# Nanobody design against a retroviral aspartyl protease from Thermoproteota

Target protease: MTLVRARVEIHGTKKQVTATALVGTGATLTLIDREVADEIGVKYTGRKIKLVVADGHELPSELAIVDKVVIEGEELPQAHIAVTEFPQKLRQRLETLQLCTWCIIGATTLETLELTPNPKTGKLEKTQALLL

Starting nanobody (residues are numbered sequentially along each chain): EVQLVESGGGLVQPGGSLRLSCAASGRTSSIEVMGWFRQAPGQEREFVALIYLILDFTDYSDSAKGRFTISRDNAKNTVYLQMNSLKPEDTGVYFCAAAEGAFTPVKYWGQGTQVTVSS

Predicted complex (target, then binder):
């Protein structure tokens, strides 16, 4: 089984950042580290959300909006994301894997862009959908 | 759809060691995290140790750090918990746990194995 990764651009109100990010790990919303979110500028909604992780503890998180998310060339303006603080061990592991330490691409972002992770190739693929 | 079976519990004196095993079977390809929780009588189930199978790193509770080691056998879909320097407060039922990702709660639980640390 291969990790799924993808190129991501996050466009904030002040600046944009680009990196290769991990896809998945059960995240519903795309996760962005607080330091990066504040650096690029995001629109905090004031809505707190709970991320419950596998060890049972909660990561304090806040729902925010970025100007645009681009994944493998597919654009999503005014995207909802969760701002959280990434655990240090996760950051260190992501760095070792040559993945960005500040973003994990979540399921709702992929579904909206009609992208599907393929764990055999480690890449995203366009979802073939019937438009009604 | 995923079954987890623990083994290796028992009675041990303070300062002793035990090695727990958890074998996973069924649709294990969806499992990205495995590990151990424990429950003492009258207490809530608490986190002990996790191993992240795809990301390949481990995490421990404060009470486990330095005494317990989680590991895996890639060929057997099995994780282990080596418990050293056991104390009476380590007594409880140890549950194997599995999750489909780092940012989801545990989805599958084993039936538990008893660990008793007593002189």
């Amino acid at each position: 089984m291969t990790l799924v990764r993808a190129r991501v651009e996050i466009h904030g109100t002040k600046k944009q950042v680009t990196a290769t990010a991990l896809v998945g790990t059960g995240a519903t919303l795309t996760l962005i580290d607080r330091e990066v979110a504040d650096e690029i500028g995001v629109k905090y909604t004031g809505r707190k959300i709970k991320l419950v992780v596998a060890d049972g503890h909660e990561l304090p998180s806040e729902l925010a909006i970025v100007d645009k998310v681009v994944i493998e060339g597919e654009e999503l303006p005014q995207a909802h994301i969760a701002v959280t603080e990434f655990p240090q061990k996760l950051r260190q592991r992501l760095e070792t894997l040559q993945l960005c330490t500040w973003c994990i691409i979540g399921a709702t972002t992929l579904e909206t862009l009609e992208l599907t992770p393929n764990p055999k190739t480690g890449k995203l693929e366009k979802t073939q959908a019937l438009l009604l | 759809e995923v079954q987890l079976v623990e083994s290796g519990g028992g009675l041990v004196q303070p300062g002793g060691s035990l090695r727990l095993s958890c074998a996973a079977s069924g649709r294990t390809s969806s499992i990205e995290v495995m590990g151990w929780f424990r429950q003492a009588p009258g207490q809530e189930r608490e986190f002990v140790a996790l191993i992240y199978l795809i990301l390949d790193f481990t995490d421990y509770s404060d009470s486990a750090k330095g005494r317990f080691t989680i590991s895996r056998d890639n060929a057997k879909n099995t994780v282990y918990l080596q418990m050293n320097s056991l104390k009476p407060e380590d007594t409880g039922v140890y549950f194997c746990a599995a999750a489909e990702g780092a940012f989801t709660p545990v989805k599958y639980w084993g039936q538990g194995t008893q660990v008793t640390v007593s002189s």

Structures and outcomes alike are computed predictions, with no lab measurement behind them.

## The three CDR loops

Step 1 makes two changes, Ile54Leu in CDR2 and Phe103Met in CDR3. Ile54 rests on the target's Leu3. Phe103 sits among the target's Leu31, Val53, Leu59, Leu90 and Ile104, with a backbone hydrogen bond to its Thr25. The variant is predicted to bind more strongly than the starting design and becomes the parent, the design on which further changes are made.

Leu54 now reaches the target's Met1 as well as Leu3, while Met103 keeps only Leu31, Val53 and Leu90. The binder's Val33 loses its contact with target Ala54, and Ala102 its bond to target Thr25. Better coverage of the target's N-terminus or the flexibility of methionine may outweigh these losses, but the two changes cannot be judged separately.

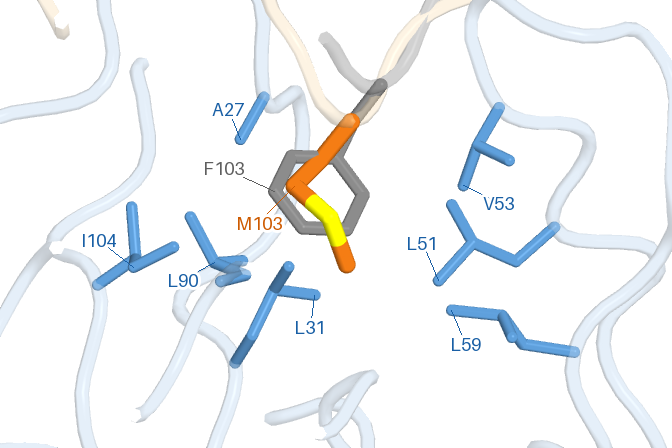
Phe103Met near target Leu31, Val53, Leu90 and Ile104, with the old side chain gray, the new one orange and target residues blue. Dashes in these pictures mark polar contacts in a single prediction; the description keeps to bonds found in a majority of the models.

Step 2 pairs Glu32Asp in CDR1 with Pro105Thr in CDR3. Glu32 hydrogen-bonds to the target's Thr25, and Pro105 lies against its Val52. In the model, the variant behaves as a badly compromised binder, so the parent stays. No reliable complex emerges. Aspartate may be too short for the hydrogen bond, or the loop may need proline's rigidity.

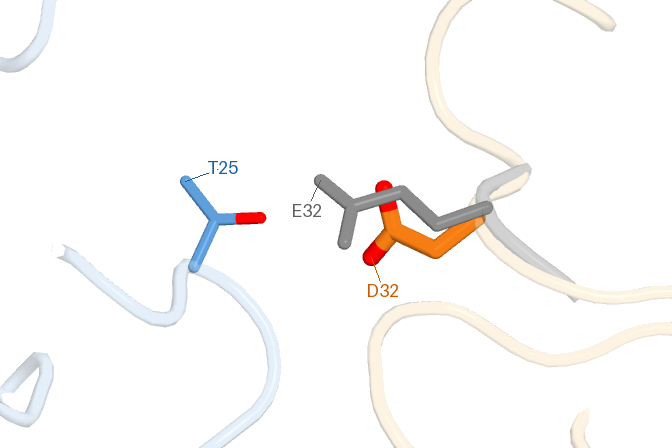
Glu32Asp beside target Thr25, overlaid on the parent's pose.

Step 3 combines Ser29Ala and Pro105Gly. Ser29, in CDR1, only grazes the target's Met1, while Pro105 covers its Val52. The pair appears to impair predicted binding severely and is dropped. The model cannot place this variant with confidence. Glycine removes both a nonpolar ring and a backbone restraint, making it the likelier cause.

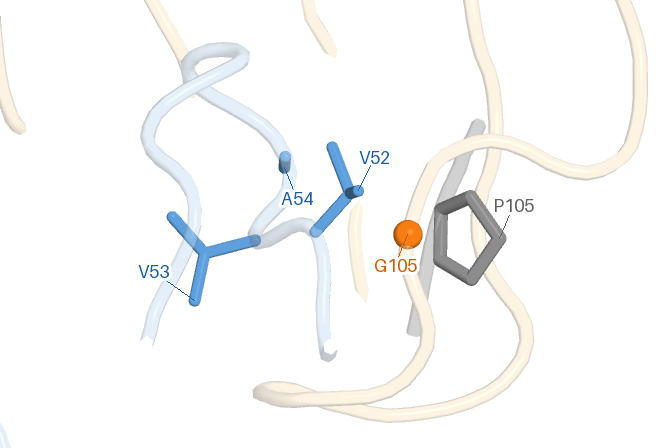
Pro105Gly near target Val52, Val53 and Ala54.

Step 4 introduces Phe57Trp in CDR2 and Val106Pro in CDR3. Phe57 leans on the target's helical residues Lys89 and Arg93, and Val106 hardly reaches its Ala54. With these changes, predicted binding goes up, and the variant becomes the new parent.

Trp57 adds the target's Leu90 to its contacts, and Pro106 settles against its Ala54. Elsewhere in the binder, Val33 regains target Ala54, Met103 reaches target Ile104, and Asp56 forms a backbone hydrogen bond to target Arg93. A broad indole ring suits the long aliphatic stems of lysine and arginine, and a second proline may steady CDR3. Either could account for the gain.

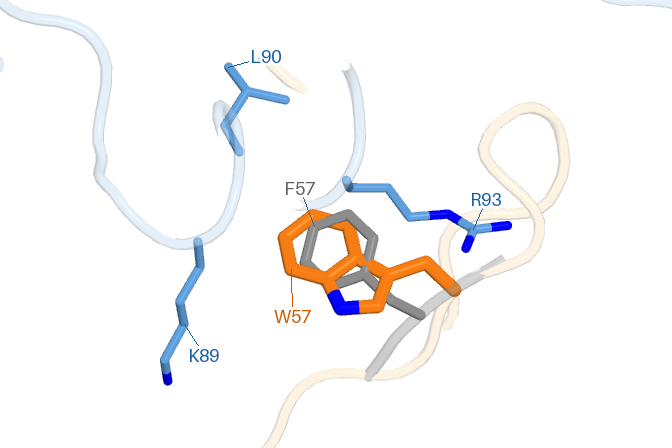
Phe57Trp with target Lys89, Leu90 and Arg93.

## CDR2 and its neighbours

Step 5 changes two CDR2 leucines, with Leu50Met and Leu55Ser. Leu50 lies against the target's Ala54 and Asp55. Leu55 touches the target's Leu3 and makes a backbone hydrogen bond to its Arg93. This form is predicted to grip the target far less tightly and is not kept.

Met50 retains both partners, but Ser55 only skims the target's Leu3 and Leu97. The binder's Leu55 and Asp56 bonds to target Arg93 disappear, and Trp57 trades target Lys89 for Thr96. Although the binder's Tyr52 gains a contact with that arginine, the shifts suggest that a small polar residue cannot hold CDR2 in place.

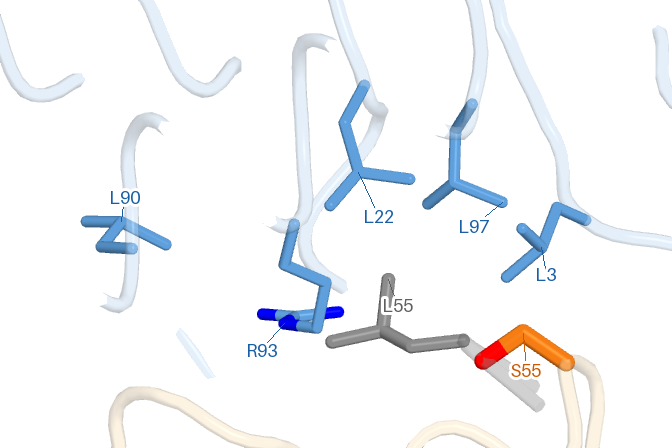
Leu55Ser among target Leu3, Leu22, Arg93 and Leu97.

Step 6 puts aromatic rings at the same positions, with Leu50Phe and Leu55Phe. The leucines being replaced contact the target's Ala54 and Asp55, and its Leu3 and Arg93, respectively. In predicted binding, the advantage goes to the parent by a wide margin. The variant has no dependable pose. Phenylalanine is also hydrophobic, so bulk or shape at one or both sites is the probable obstacle.

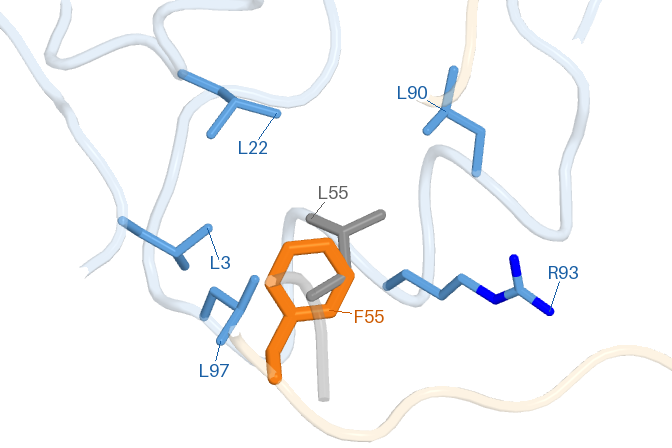
Leu55Phe among target Leu3, Leu22, Arg93 and Leu97.

Step 7 tests Leu50Asp with Tyr52Phe. Leu50 covers the target's Ala54 and Asp55, and the binder's Tyr52 just brushes that alanine. The variant is predicted to bind far less strongly than the parent, which is retained. No convincing complex forms. Placing a carboxylate beside the target's Asp55 probably costs more than removing the tyrosine hydroxyl.

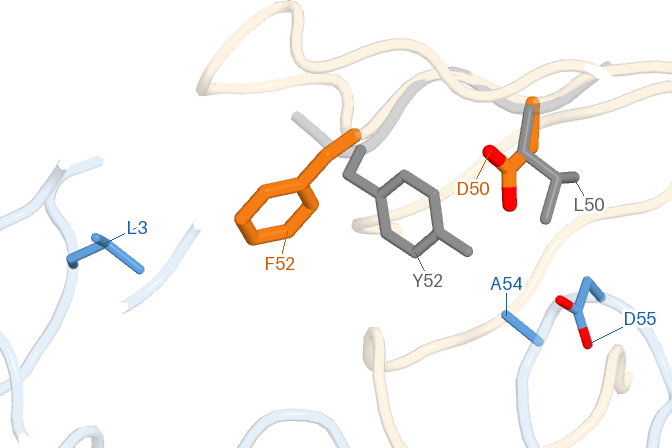
Leu50Asp and Tyr52Phe near target Ala54 and Asp55, overlaid on the parent's pose.

Step 8 lengthens two side chains, with Val33Ile in CDR1 and Asp59Glu in CDR2. Val33 touches the target's Ala54. Asp59 forms a salt bridge with the target's Lys89, despite lying near the like charge of its Asp55. The variant behaves as a much poorer binder in the model and is set aside.

Ile33 keeps its contact, but Glu59 pairs with the target's Arg93 instead, still close to its Asp55. The binder's Leu55 and Trp57 pick up target Leu97, Trp57 leaves target Lys89, and both backbone bonds to target Arg93 are lost. The longer acid may pull CDR2 out of register, so conserving a charge need not conserve an interaction.

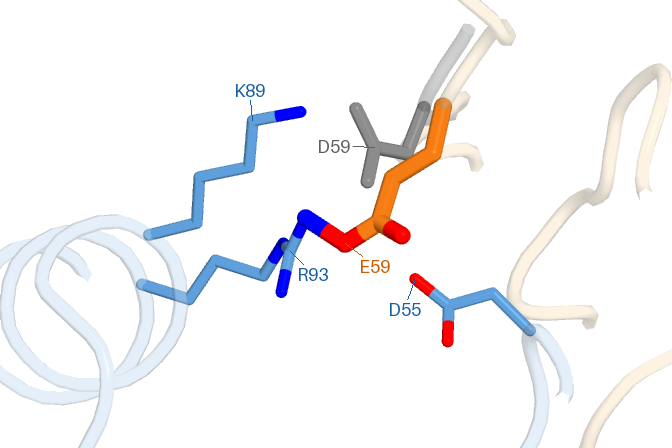
Asp59Glu with target Asp55, Lys89 and Arg93.

Step 9 brings Asp59Tyr together with Pro105Arg. Asp59 supplies the salt bridge to the target's Lys89, and Pro105 the contact with its Val52. Modelled together, the changes appear to weaken binding greatly, and neither is kept. The binding mode becomes uncertain. Tyrosine cannot form the ion pair, and arginine puts a flexible, charged chain beside a nonpolar residue, so both are plausible causes.

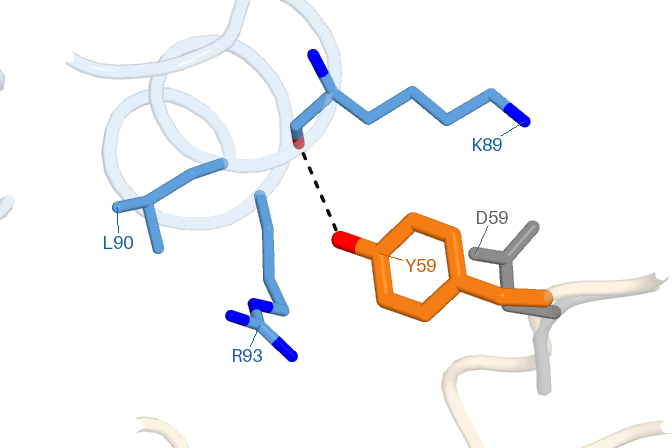
Asp59Tyr near target Lys89, Leu90 and Arg93.

Step 10 applies Leu55Ala and, in CDR3, Ala99Arg. Leu55 contacts the target's Leu3 and Arg93, while Ala99 is at the very edge of its Ala54. Predicted binding goes down sharply, leaving the parent in place. The model finds no trustworthy arrangement. Alanine may leave a gap beside the target's Leu3, or arginine may crowd the base of CDR3.

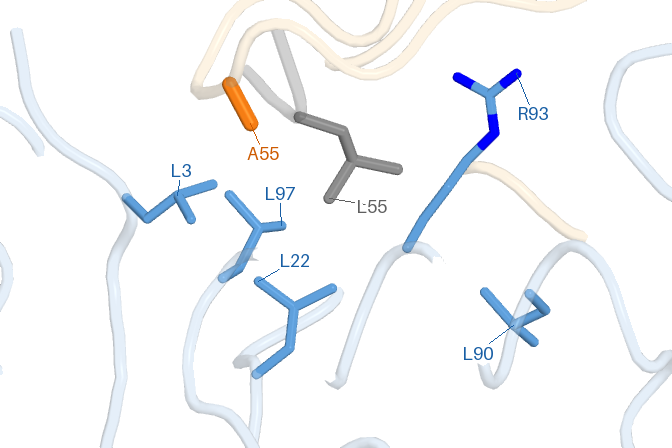
Leu55Ala among target Leu3, Leu22, Arg93 and Leu97.

Step 11 joins Glu32Asp to Tyr52Lys. In this parent, Glu32 makes only slight contact with the target's Thr25, as does Tyr52 with its Ala54. This form is expected to grip far less tightly and is discarded. It has no reliable pose, and such faint original contacts do not explain why. These residues may help shape the binder's own loops.

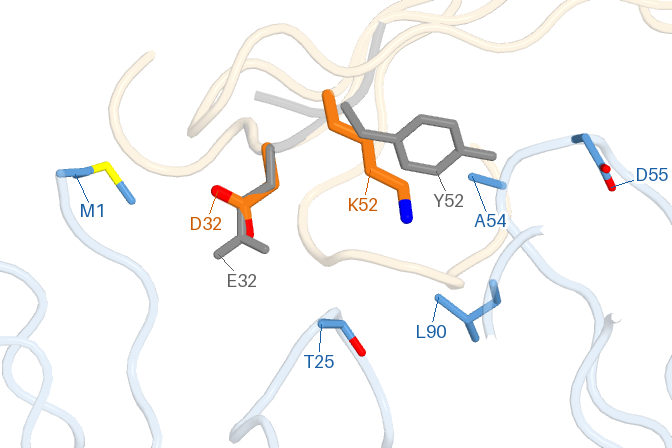
Tyr52Lys and Glu32Asp near target Thr25, Ala54 and Asp55, overlaid on the parent's pose.

## CDR3 and the adjoining CDR2 contacts

Step 12 combines Leu54Val and Ala102Leu. Leu54 spans the target's Met1 and Leu3, and Ala102 makes backbone-to-backbone hydrogen bonds with its Thr25 and Ala54. Comparing predicted binding, the parent wins by a long way and remains.

Val54 reaches only target Leu3, and Leu102 keeps only the bond to target Ala54. The binder's Leu55 gains target Leu97, while Asp56 loses its bond to target Arg93. Valine seems too short to cover the N-terminus, and the new leucine adds bulk without finding a packing partner.

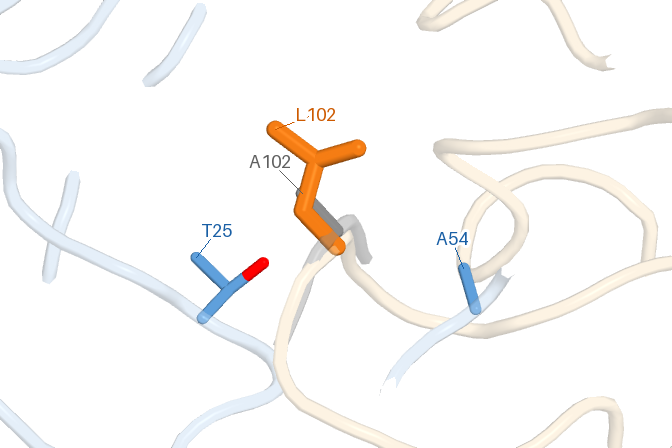
Ala102Leu beside target Thr25 and Ala54.

Step 13 tries Leu55Tyr and Asp59Tyr. Leu55 bridges the target's Leu3 and Arg93, and Asp59 pairs with its Lys89. The variant is predicted to bind much less strongly than the parent and is not carried forward. No confident placement results. Beyond the lost charge at position 59, tyrosine may fit poorly at 55, where smaller and larger replacements have both accompanied steep losses.

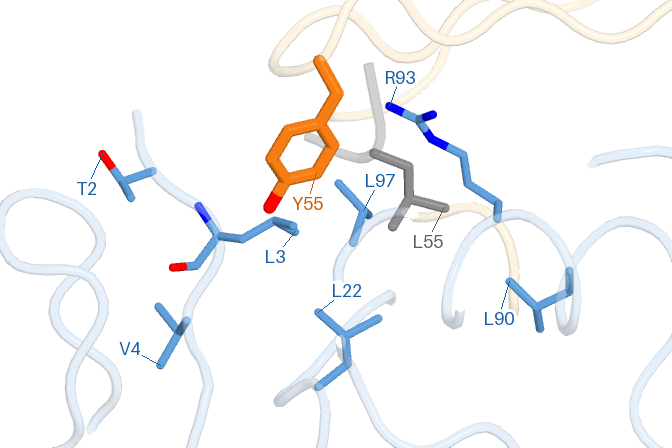
Leu55Tyr near target Leu3, Leu22, Arg93 and Leu97, overlaid on the parent's pose.

Step 14 pairs Ala102Leu with Pro106Val, which restores the starting residue at 106. Ala102 bonds through its backbone to the target's Thr25 and Ala54, and Pro106 rests on that same alanine. The modelled variant behaves as a severely compromised binder and is dropped.

Leu102 again lacks the bond to target Thr25, and Val106 scarcely meets target Ala54. In CDR2, Leu54 loses target Leu3 while Leu55 gains target Leu97. Leu102 is common to this step and step 12, which makes it suspect, though losing the proline may also matter.

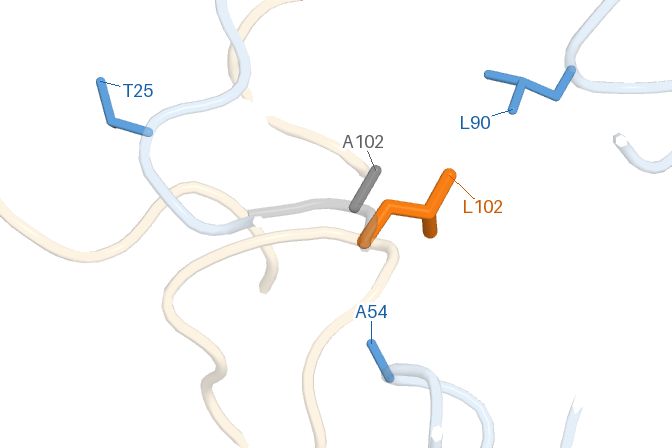
Ala102Leu with target Thr25, Ala54 and Leu90.

Step 15 makes the adjacent changes Ala102Tyr and Met103Phe. Ala102 has backbone bonds to the target's Thr25 and Ala54. Met103 also bonds to target Thr25 and nestles among its Leu31, Val53, Leu90 and Ile104. The pair appears to leave predicted binding essentially unaffected, so the parent is kept.

Both bonds to target Thr25 vanish, as does the one from Asp56 to target Arg93. In exchange, Tyr102 packs against the target's Val53, Pro87 and Leu90, and Phe103 against its Leu31, Leu59, Phe86, Leu90 and Ile104. Trp57 also gains a hydrogen bond to the backbone of target Lys89. The added packing plausibly offsets the losses, suggesting that a large residue at 102 can work if it finds a surface to cover.

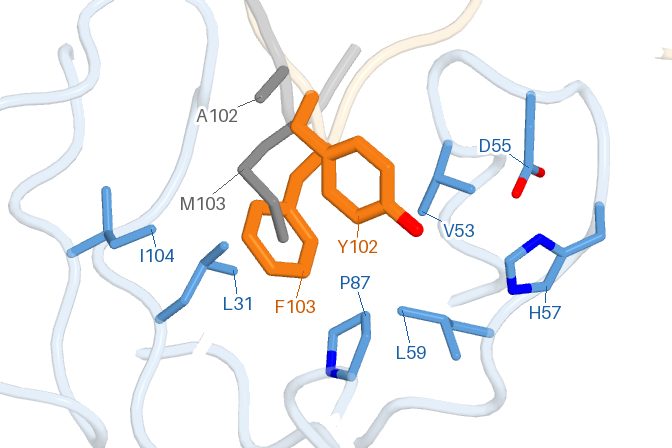
Met103Phe and Ala102Tyr among target Leu31, Val53, Leu59, Pro87 and Ile104.

Step 16 introduces Leu50Thr and Gly101Asp. Leu50 sits on the target's Ala54 and Asp55, while Gly101 passes lightly by its Thr25, Gly26 and Ala54. With these changes, expected binding falls steeply, and the parent stands. The complex cannot be modelled with confidence. Threonine offers less nonpolar surface, and aspartate may not fit so near the target's backbone.

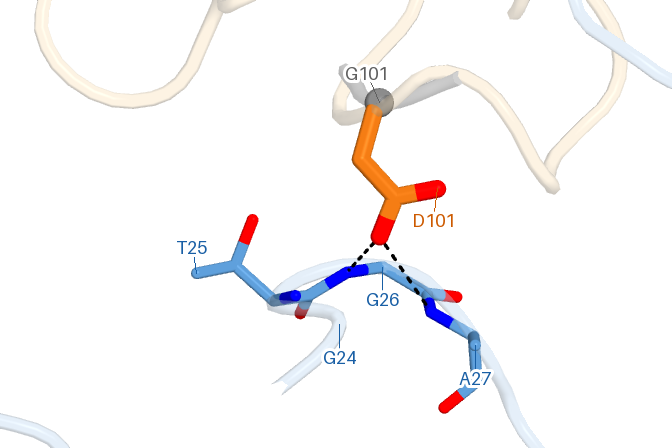
Gly101Asp beside target Gly24, Thr25, Gly26 and Ala27.

Step 17 combines Met103Gln with Pro106Val. Met103 occupies the pocket lined by the target's Leu31, Val53, Leu90 and Ile104, and Pro106 contacts its Ala54. This form is predicted to grip far less tightly and is not adopted. Its pose is unresolved. Glutamine is close to methionine in size, but burying its amide among hydrocarbons is probably costly, and the proline is lost too.

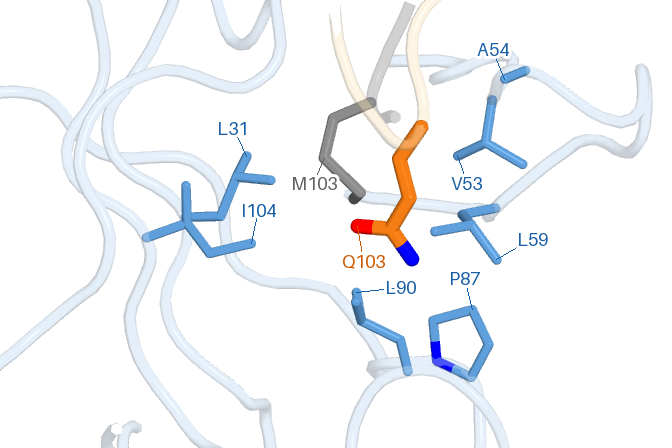
Met103Gln among target Leu31, Val53, Leu90 and Ile104, overlaid on the parent's pose.

Step 18 tests Gly101Ile and Thr104Asn. Gly101 skirts the target's Thr25, Gly26 and Ala54. Thr104 packs against the target's Gly26 and shares a backbone hydrogen bond with its Ala54. Predicted binding strongly favors the parent, which stays. No dependable complex is obtained. As with aspartate, there may be no room for isoleucine at 101, though asparagine could also disturb the close fit at 104.

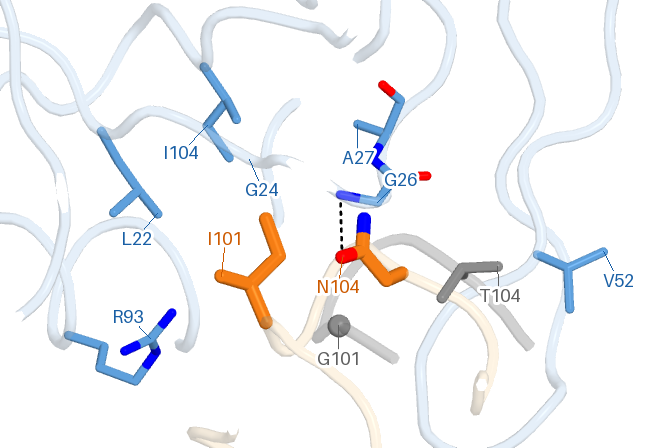
Thr104Asn and Gly101Ile near target Gly24, Gly26, Ala27 and Val52.

## The interface as a whole

The best design comes from step 4 and carries Ile54Leu, Phe57Trp, Phe103Met and Val106Pro. It is predicted to bind far better than the starting nanobody, although its modelled interface is only moderately confident.

Final nanobody: EVQLVESGGGLVQPGGSLRLSCAASGRTSSIEVMGWFRQAPGQEREFVALIYLLLDWTDYSDSAKGRFTISRDNAKNTVYLQMNSLKPEDTGVYFCAAAEGAMTPPKYWGQGTQVTVSS

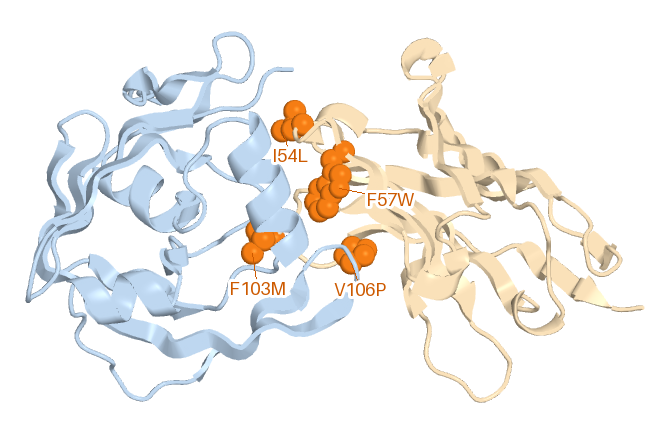
The whole final complex, with the target pale blue, the binder pale orange and side chains that differ from the start as orange spheres.

Because every step changes two residues, preferences at single positions are inferences. In CDR3, the predictions favor a hydrophobic residue at 103, methionine or phenylalanine, in the pocket around the target's Leu31, Leu90 and Ile104. They favor glycine at 101, backbone bonds from Ala102 and Thr104 to target Ala54, and prolines at 105 and 106 against target Val52 and Ala54. Tyrosine at 102 is tolerated alongside Phe103.

In CDR2, they favor leucines at 54 and 55 over the target's N-terminus, tryptophan at 57 against its Lys89, Leu90 and Arg93, and a short acid at 59 to pair with that lysine. Leu50 covers the target's Ala54 and Asp55, flanked by Val33 and the framework's Phe37 and Phe47.

The predictions argue against replacing Leu50, Leu55, Asp59 or Pro105, adding a side chain at 101, or putting leucine at 102 or a polar group at 103. Even lightly contacting residues such as the binder's Glu32 and Tyr52 appear safer left alone.